Researcher: This site poses a mixed chemical problem. Greasy side chains lie among acidic and basic ones, so a binder has to cover the oily parts while giving each charge a suitable partner. The target is a RelE/ParE family toxin of a type II toxin-antitoxin system, from Verrucomicrobiota, and the sequence may be only one domain of it. The binder is a nanobody, numbered here sequentially along its chain.

Target sequence: MDRRLVWTEKASGDIEATVRYIARRDPGAAARMGLGIYDRAQILLTQPEAGTILDEQRDGGWRKLIFRRWKIVYAIRGDAVIVGRVWPAAMGEADMQTPL
Starting nanobody: QVQLQESGGGLVQAGGSLRLSCAASRSLSDFANFNWYRQPPGMQRELVATIFRGGDALYADSVKGRFTISRDRARNTVYLQMNSLKPEDTGVYYCNALYYIRSLGVYESYWGQGTQVTVSS

This is the structural model for those sequences.
Amino acid sequence: MDRRLVWTEKASGDIEATVRYIARRDPGAAARMGLGIYDRAQILLTQPEAGTILDEQRDGGWRKLIFRRWKIVYAIRGDAVIVGRVWPAAMGEADMQTPL
Amino acid sequence: QVQLQESGGGLVQAGGSLRLSCAASRSLSDFANFNWYRQPPGMQRELVATIFRGGDALYADSVKGRFTISRDRARNTVYLQMNSLKPEDTGVYYCNALYYIRSLGVYESYWGQGTQVTVSS
């Protein structure tokens, strides 16, 4: 069975906002970051458990996959891997109380 | 069913130009972004350009200043203008986009079938 990689509206918006923020000062860095986030997430199609568990409960809901200074926050739901947020690693924890 | 169809590839001399097209079977406003990837002979596919719904564009360092991604909402088509082409630009170029699935409330990735670009010296 083929696994699907899907992105919430919040995750898509996070990437665009991040790229815009960086691009105002360093368009090259913005390009590398934005393009790199999409490339990094592709690993989840074959290695959905590559990220570490994000919440403190071991029952597993959300996981994070680190790319440079960013967290790709995702969950595994059936045949889908759902990217819920893309968040700066230095900022506070992403608010993932509602799965989507 | 979402379909992306690339066209505009071909054989061109170094220094020349080509414009690739990616025709979408859905309104461009329903996509979060459009991307161009390329796969050089015997190498892994690489992302070269992205355009977001808001119009911002990103380019890989290897193509910046030579390639321009753009769109025509009336024709549901995204373009890649490739100028000052080099033999290193040879490869299969793929259109890719994140389409909004209303019933699921998420974006999902879709791929075209590719168009060959060959740059001779």

Modeller: Nothing here has been tested at the bench: the structures and the outcomes alike are computed predictions. In the starting model, the target offers Ile15, Glu16, Val19 and Arg20 on one helix, Ala31, Gly34, Leu35 and Tyr38 on another, and Arg4, Val6 and Trp7 on a strand, with Glu9 nearby. The nanobody's second binding loop (CDR2) faces the helices, while its third (CDR3) runs along the strand. This starting design is the first baseline.

Researcher: Take valine in place of Phe52 together with valine in place of Glu108. Phe52, in CDR2, lies against the target's Ile15, Glu16 and Val19. Glu108, in CDR3, forms a salt bridge with the target's Arg4 and also touches Val6. What happens?

Modeller: The variant is predicted to bind far more weakly, so the baseline stays. The model gives no reliable placement for either valine, so the new contacts are unknown. One plausible reason is that Val108 has no charge to offer Arg4, but the smaller side chain at 52 could matter as much. This pair cannot separate them.

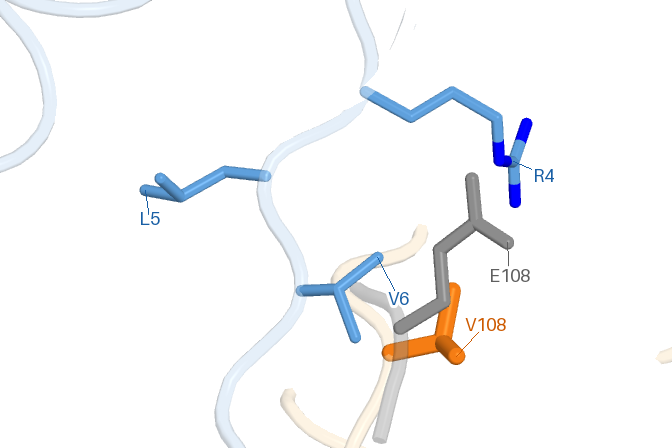
Valine in place of Glu108, with the old side chain in gray, the new one in orange and the target's Arg4, Leu5 and Val6 in blue. Dashes in these pictures mark polar contacts in a single prediction; the text goes by what most predictions agree on, which may be fewer bonds.

Researcher: Next is asparagine in place of Tyr59, at the edge of CDR2. The tyrosine only grazes the target's Ala31 and Leu35.

Modeller: Predicted binding is stronger, and Asn59 is carried into the new baseline. The asparagine makes the same slight contact as the tyrosine did. Elsewhere, the binder's Asp61, already salt-bridged to the target's Arg32, now packs against it too. That is a modest change, and the contacts do not really explain the gain.

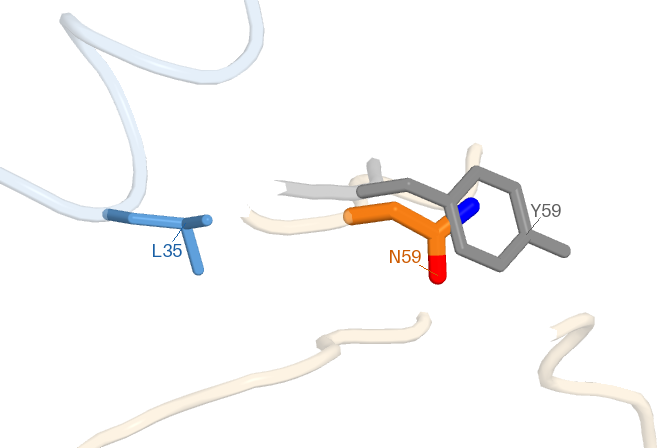
Asparagine in place of Tyr59, shown with the target's Leu35.

Researcher: Now valine in place of Phe52, alone. In the current baseline Phe52 touches Tyr38 of the target as well as Ile15, Glu16 and Val19.

Modeller: By the model, this variant is far less likely to bind, and Phe52 stays. Again the valine has no dependable modelled position. The likely reason is size: valine is smaller than phenylalanine and has no aromatic ring to spread over those four residues. This replacement alone is enough for a large predicted loss.

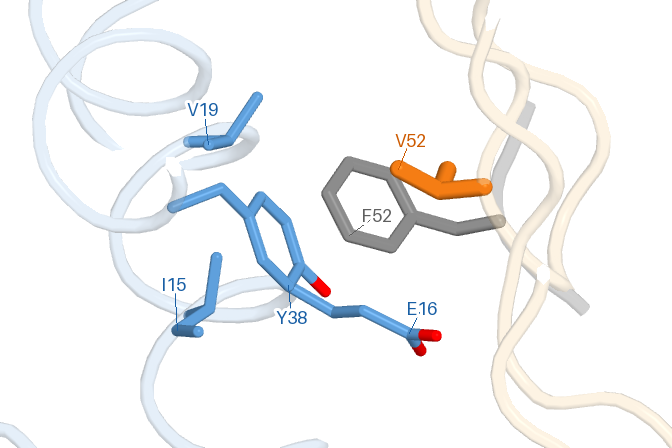
Valine in place of Phe52, shown with the target's Ile15, Glu16, Val19 and Tyr38.

Researcher: What about two lysines in CDR3, in place of Tyr100 and Glu108? Tyr100 hydrogen-bonds to the target's Glu9 and packs against it. Glu108 still pairs with Arg4 and touches Val6.

Modeller: Much weaker binding is predicted, and the baseline is unchanged. Neither lysine is placed with confidence. Lys108 would bring a positive charge towards Arg4, which is also positive, so repulsion is a reasonable suspicion. Lys100 might have suited the acidic Glu9, but the pair was judged only as a whole.

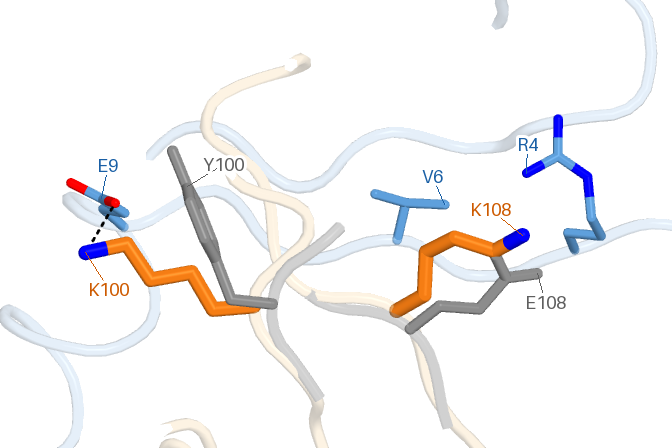
Lysine in place of Tyr100 and of Glu108, shown with the target's Arg4, Val6 and Glu9.

Researcher: Consider histidine in place of Tyr107, also in CDR3. The tyrosine's backbone hydrogen-bonds with the backbone of the target's Trp7, and the residue packs on Trp7, Glu9 and Ser12.

Modeller: The variant is predicted to bind much more weakly, so Tyr107 remains. His107 keeps the backbone pairing and even adds a side-chain hydrogen bond to the backbone of Trp7. However, it no longer reaches Ser12, and the binder's Tyr100 loses its hydrogen bond to Glu9. Histidine's smaller ring may simply cover less of the target, and the extra hydrogen bond does not make up for it in the prediction.

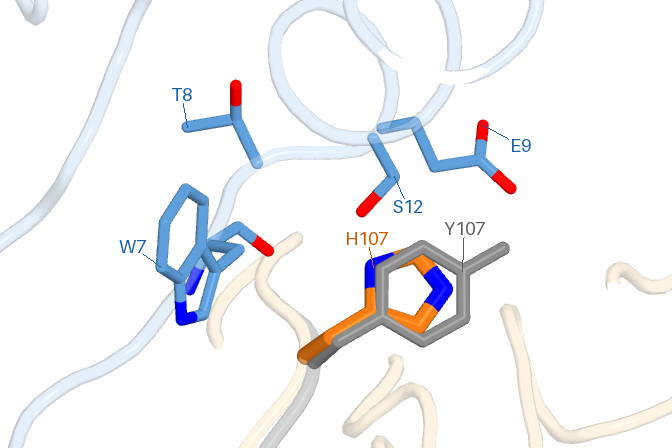
Histidine in place of Tyr107, shown with the target's Trp7, Thr8, Glu9 and Ser12.

Researcher: Back to position 52, this time with a larger ring: tryptophan in place of Phe52, which rests on Ile15, Glu16, Val19 and Tyr38.

Modeller: Predicted binding is far weaker, and phenylalanine keeps its place. The model cannot settle where Trp52 sits. Since tryptophan is aromatic and greasy too, its extra bulk is the likeliest difficulty. Valine was too little here; tryptophan seems to be too much.

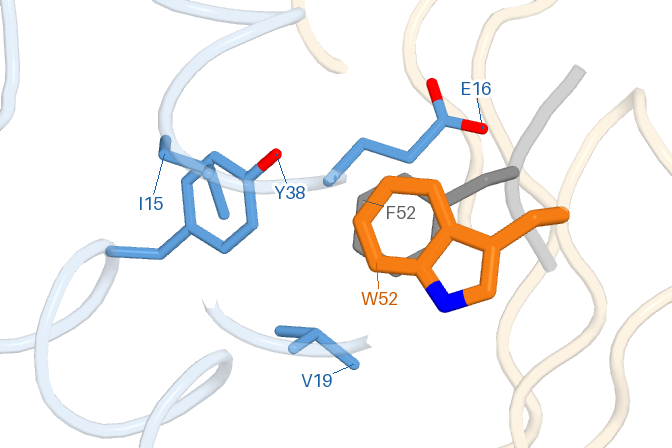
Tryptophan in place of Phe52, shown with the target's Ile15, Glu16, Val19 and Tyr38.

Researcher: Then a pair: glycine in place of Phe52 and aspartate in place of Tyr107. The first residue covers Ile15, Glu16, Val19 and Tyr38; the second pairs with the backbone of Trp7 and packs on Trp7, Glu9 and Ser12.

Modeller: By the model, the variant is far less likely to bind, and neither replacement is kept. Both new residues lack a trustworthy position. Glycine has no side chain to cover the helix, and aspartate would put a negative charge near the target's Glu9. Either could contribute, and the result does not divide the blame.

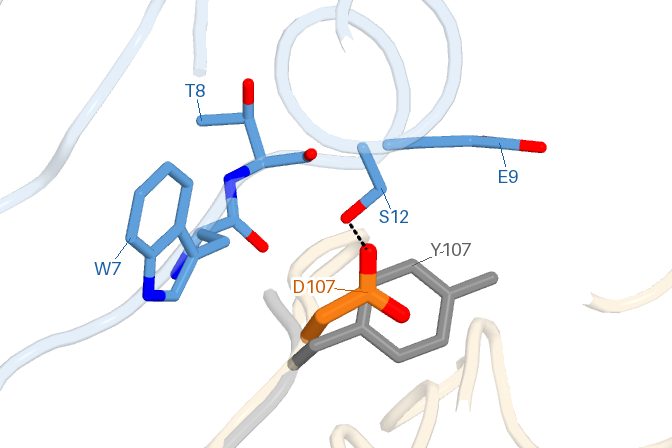
Aspartate in place of Tyr107, shown with the target's Trp7, Thr8, Glu9 and Ser12.

Researcher: Here is aspartate in place of Gly54, with histidine again in place of Tyr107. Gly54, in CDR2, makes a hydrogen bond from its backbone to the target's Glu16. Tyr107 has the contacts just described.

Modeller: Binding is predicted to be much weaker, and the baseline holds. Neither new residue is confidently placed. His107 alone already brought a large predicted loss, so this pair says little about position 54. An aspartate beside the acidic Glu16 looks unfavourable on charge, but that remains a guess.

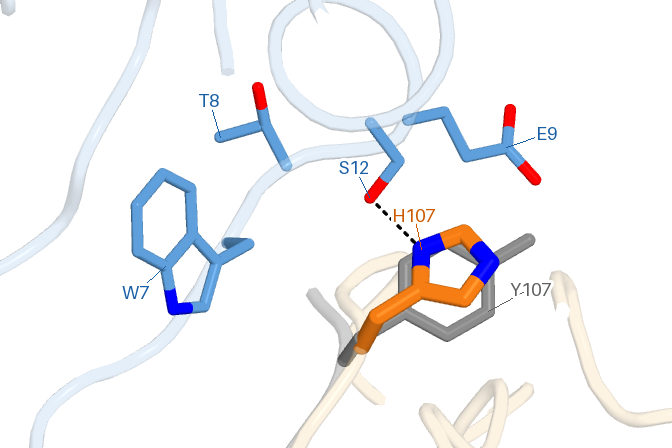
Histidine in place of Tyr107, from the variant that also has aspartate in place of Gly54, shown with the target's Trp7, Thr8, Glu9 and Ser12.

Researcher: Two more in CDR2: valine in place of Asp56 and isoleucine in place of Leu58. Asp56 forms a salt bridge with the target's Arg20 but also sits close to Glu16, a like charge. Leu58 packs on Val19, Ala31, Gly34 and Leu35.

Modeller: The variant is predicted to bind more tightly, and both replacements enter the baseline. Val56 now packs on Glu16 and Arg20, while Ile58 keeps Ala31, Gly34 and Leu35 but gives up Val19. Tyr100 loses its hydrogen bond to Glu9. Relief from the repulsion between Asp56 and Glu16 may outweigh the lost salt bridge, though the two replacements were never separated.

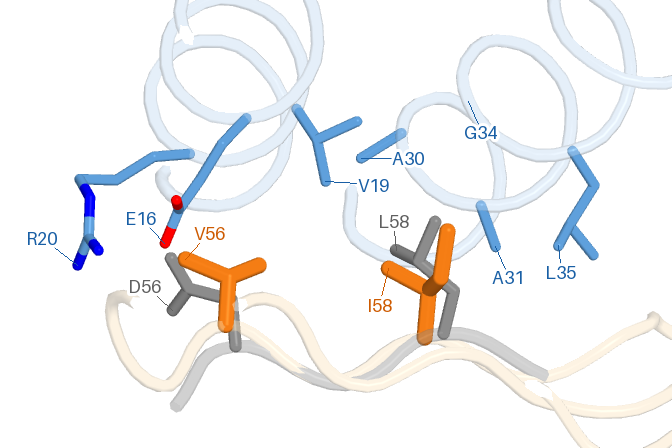
Valine in place of Asp56 and isoleucine in place of Leu58, shown with the target's Glu16, Val19, Arg20, Ala30, Ala31, Gly34 and Leu35.

Researcher: On that baseline, try isoleucine in place of Asn33 and tyrosine in place of Phe52. Asn33, in the first binding loop (CDR1), hydrogen-bonds to the target's Tyr38. Phe52 still lies on Ile15, Glu16, Val19 and Tyr38.

Modeller: Predicted binding is stronger again, and both replacements are carried forward. Ile33 only brushes Ser12 and Ile15. Tyr52 holds Ile15, Glu16 and Val19. Around them, the binder's Asn96 takes up a hydrogen bond to Tyr38, Leu47 packs on Tyr38, and the backbone of Val56 hydrogen-bonds to Glu16, while Tyr107 loses Ser12. These new contacts may compensate for the one Asn33 gave up, but credit belongs to the pair.

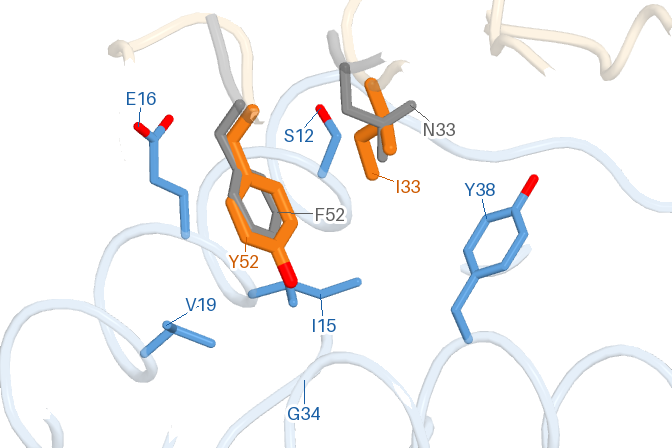
Isoleucine in place of Asn33 and tyrosine in place of Phe52, shown with the target's Ser12, Ile15, Glu16, Val19, Gly34 and Tyr38.

Researcher: That makes Asn96, at the start of CDR3, interesting. What does methionine in its place do, given the asparagine's hydrogen bond to Tyr38?

Modeller: The model considers this variant far less likely to bind, so Asn96 stays. Met96 makes no lasting contact with the target. Leu47 also loses Tyr38, Val56 its backbone hydrogen bond to Glu16, and Asp61 its packing on Arg32. Methionine's side chain is greasy and cannot replace the asparagine's hydrogen bond, which probably accounts for part of the loss.

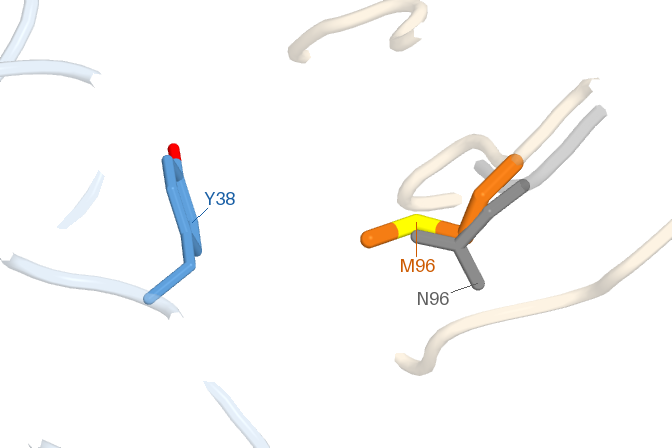
Methionine in place of Asn96, shown with the target's Tyr38.

Researcher: Now phenylalanine in place of Tyr52 and leucine in place of Ile58, which returns both positions to their starting residues. Tyr52 packs on Ile15, Glu16 and Val19; Ile58 packs on Ala31, Gly34 and Leu35.

Modeller: Much weaker binding is predicted, and the baseline keeps Tyr52 and Ile58. Phe52 loses Val19, whereas Leu58 regains it. The binder's Tyr37 picks up Tyr38, but Val56 loses its backbone hydrogen bond to Glu16. These mixed shifts do not explain so large a drop. Both residues served in earlier baselines, so their effect seems to depend on what surrounds them.

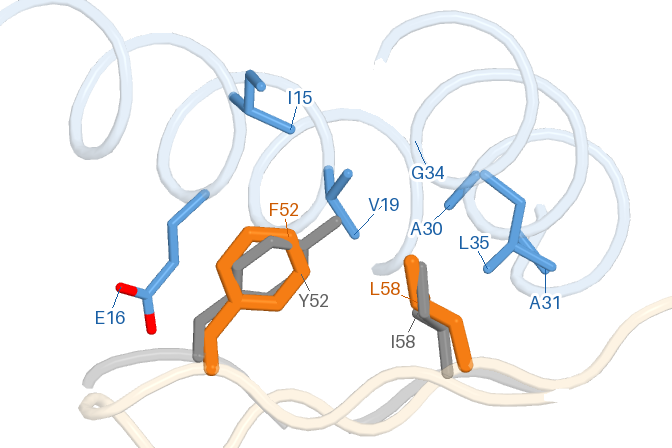
Phenylalanine in place of Tyr52 and leucine in place of Ile58, shown with the target's Ile15, Glu16, Val19, Ala30, Ala31, Gly34 and Leu35.

Researcher: Elsewhere in CDR3, consider valine in place of Leu104, which only skims the target's Arg4.

Modeller: Predicted binding is essentially unchanged, so the baseline keeps Leu104. Val104 has no lasting contact with the target, and the binder's Val106 lets go of Trp7. Leu104 contributed little contact to begin with, which fits the flat result.

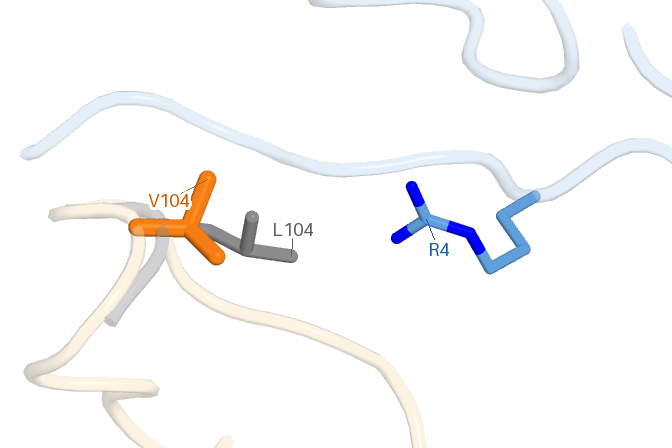
Valine in place of Leu104, shown with the target's Arg4.

Researcher: Next, glutamine in place of Ala32 and lysine in place of Tyr52. Ala32, in CDR1, barely meets Ser12; Tyr52 covers Ile15, Glu16 and Val19.

Modeller: The variant is predicted to bind far more weakly, and the baseline stands. The whole nanobody shifts on the target, and neither new side chain keeps a steady contact. Some new contacts form, including a hydrogen bond from Tyr100 to Glu9, but Gly54 and Gly55 lose their backbone hydrogen bonds to Glu16. Lysine is a charged, flexible chain and probably a poor stand-in for an aromatic ring over Ile15 and Val19, although Gln32 changed at the same time.

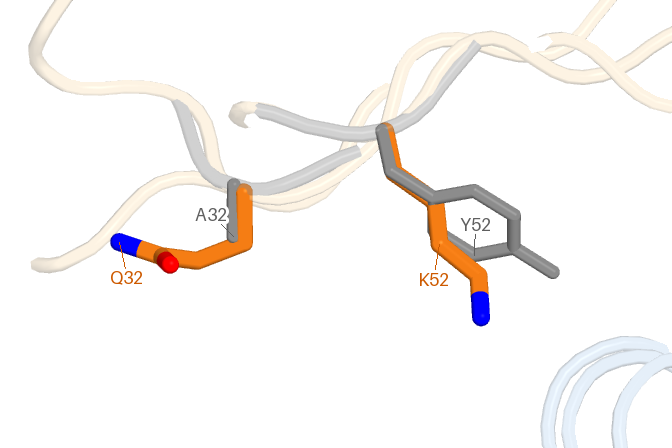
Glutamine in place of Ala32 and lysine in place of Tyr52, with the old binder laid onto the new pose and no target residue close enough to be drawn.

Researcher: And tryptophan in place of Tyr52, alone, in this newer setting? The tyrosine's partners are still Ile15, Glu16 and Val19.

Modeller: Predicted binding is much weaker, so Tyr52 remains. This time the ring is placed: Trp52 packs on Ile15, Val19 and Gly34 but not on Glu16. Gly55 and Val56 lose their backbone hydrogen bonds to Glu16, and Leu47 loses Tyr38, despite new packing by Tyr100 on Glu9 and Tyr107 on Ser12. Excess bulk again seems the likeliest cause.

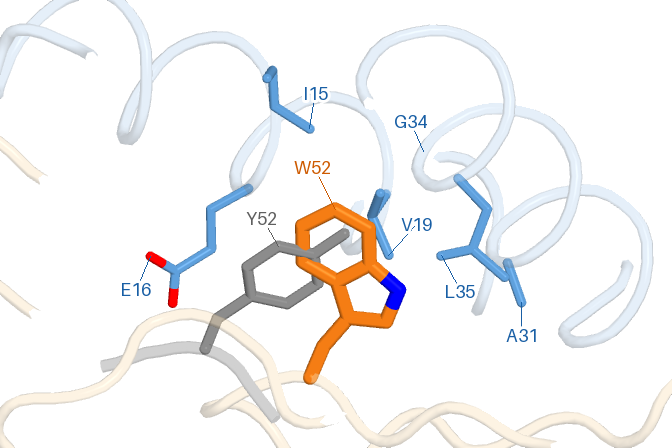
Tryptophan in place of Tyr52, shown with the target's Ile15, Glu16, Val19, Ala31, Gly34 and Leu35.

Researcher: What of serine in place of Asn59 with valine in place of Leu98? Asn59 grazes Ala31 and Leu35. Leu98, in CDR3, packs on Trp7 and Tyr38.

Modeller: By the model, this variant is far less likely to bind, and neither replacement is adopted. Ser59 and Val98 touch the same target residues as their predecessors. Tyr37, Tyr107 and Glu108 even gain packing, while Val106 loses Trp7. Valine is smaller than leucine and may fill the space by Trp7 less well, but the contact list does not account for the size of the drop.

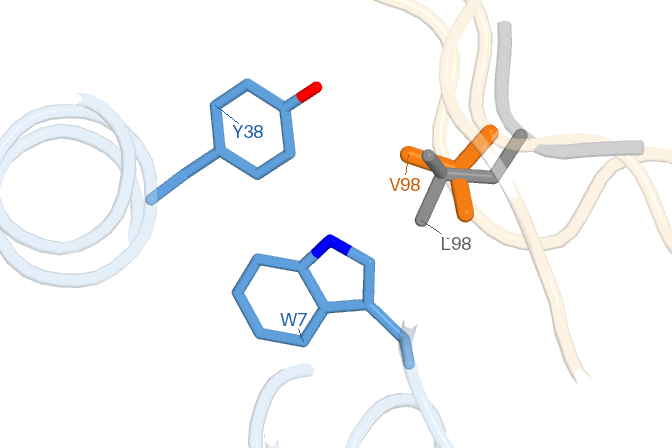
Valine in place of Leu98, shown with the target's Trp7 and Tyr38.

Researcher: Consider isoleucine in place of Arg53 and methionine in place of Tyr107. Arg53, in CDR2, has a marginal contact with Glu16. Tyr107 pairs with the backbone of Trp7, and it hydrogen-bonds to Glu9 and packs on it.

Modeller: Far weaker binding is predicted, and the baseline is retained. Neither new residue has a reliable modelled position. Methionine lacks tyrosine's aromatic ring and hydroxyl, a likely handicap beside Glu9, but the part played by Ile53 is unknown.

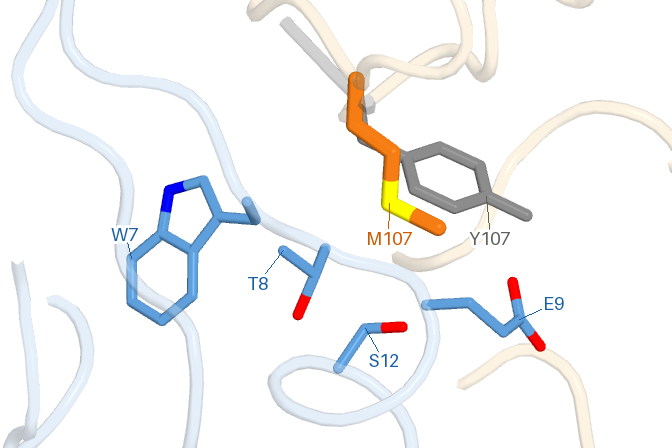
Methionine in place of Tyr107, with the variant laid onto the earlier design's pose and the target's Trp7, Thr8, Glu9 and Ser12 drawn.

Researcher: So which design comes out best overall?

Modeller: It is the baseline with Ile33, Tyr52, Val56, Ile58 and Asn59. It is predicted to bind far more tightly than the starting design, and its modelled interface is confident.

Final nanobody: QVQLQESGGGLVQAGGSLRLSCAASRSLSDFAIFNWYRQPPGMQRELVATIYRGGVAINADSVKGRFTISRDRARNTVYLQMNSLKPEDTGVYYCNALYYIRSLGVYESYWGQGTQVTVSS

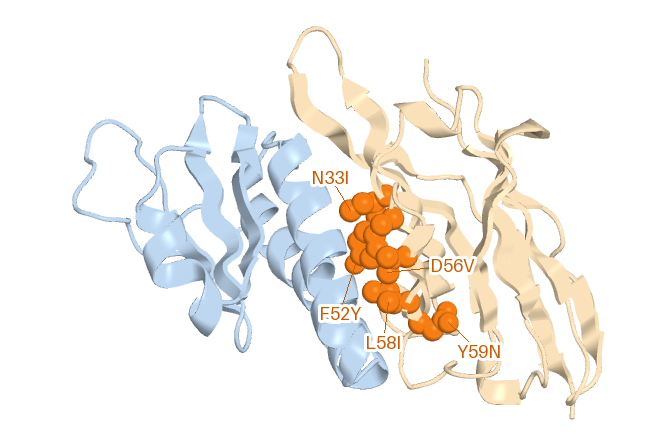
The whole final complex, with the target in pale blue, the binder in pale orange and the side chains that differ from the start as orange spheres.

Researcher: What does this target want from a binder?

Modeller: The predictions favor a mid-sized aromatic at binder position 52, lying over the target's Ile15, Glu16 and Val19. Valine and tryptophan each failed there alone. Tyrosine serves in the final design; phenylalanine served earlier but fared badly when it returned alongside Leu58.

In CDR3, they favor keeping Tyr107 beside Trp7 and Glu9, since histidine alone brought a large predicted loss, and Asn96 for its hydrogen bond to Tyr38. Leu98 against Trp7 and Tyr38, and the acidic Glu108 opposite Arg4, also look worth keeping, though their replacements were only tried in company. Position 104 appears tolerant of a leucine-to-valine change.

Around Glu16, the predictions favor small or greasy residues that leave the backbone free to hydrogen-bond: Gly54, Gly55 and Val56. Val56 and Ile58 improved the prediction as a pair, as did Ile33 and Tyr52. Asn59 helped alone, for reasons the contacts leave unclear. Asp61 keeps a salt bridge to Arg32 but was never varied.

What to avoid is undersized or oversized side chains at 52 and the loss of tyrosine at 107. More tentatively, avoid negative charge near Glu9 or Glu16, and positive charge near Arg4.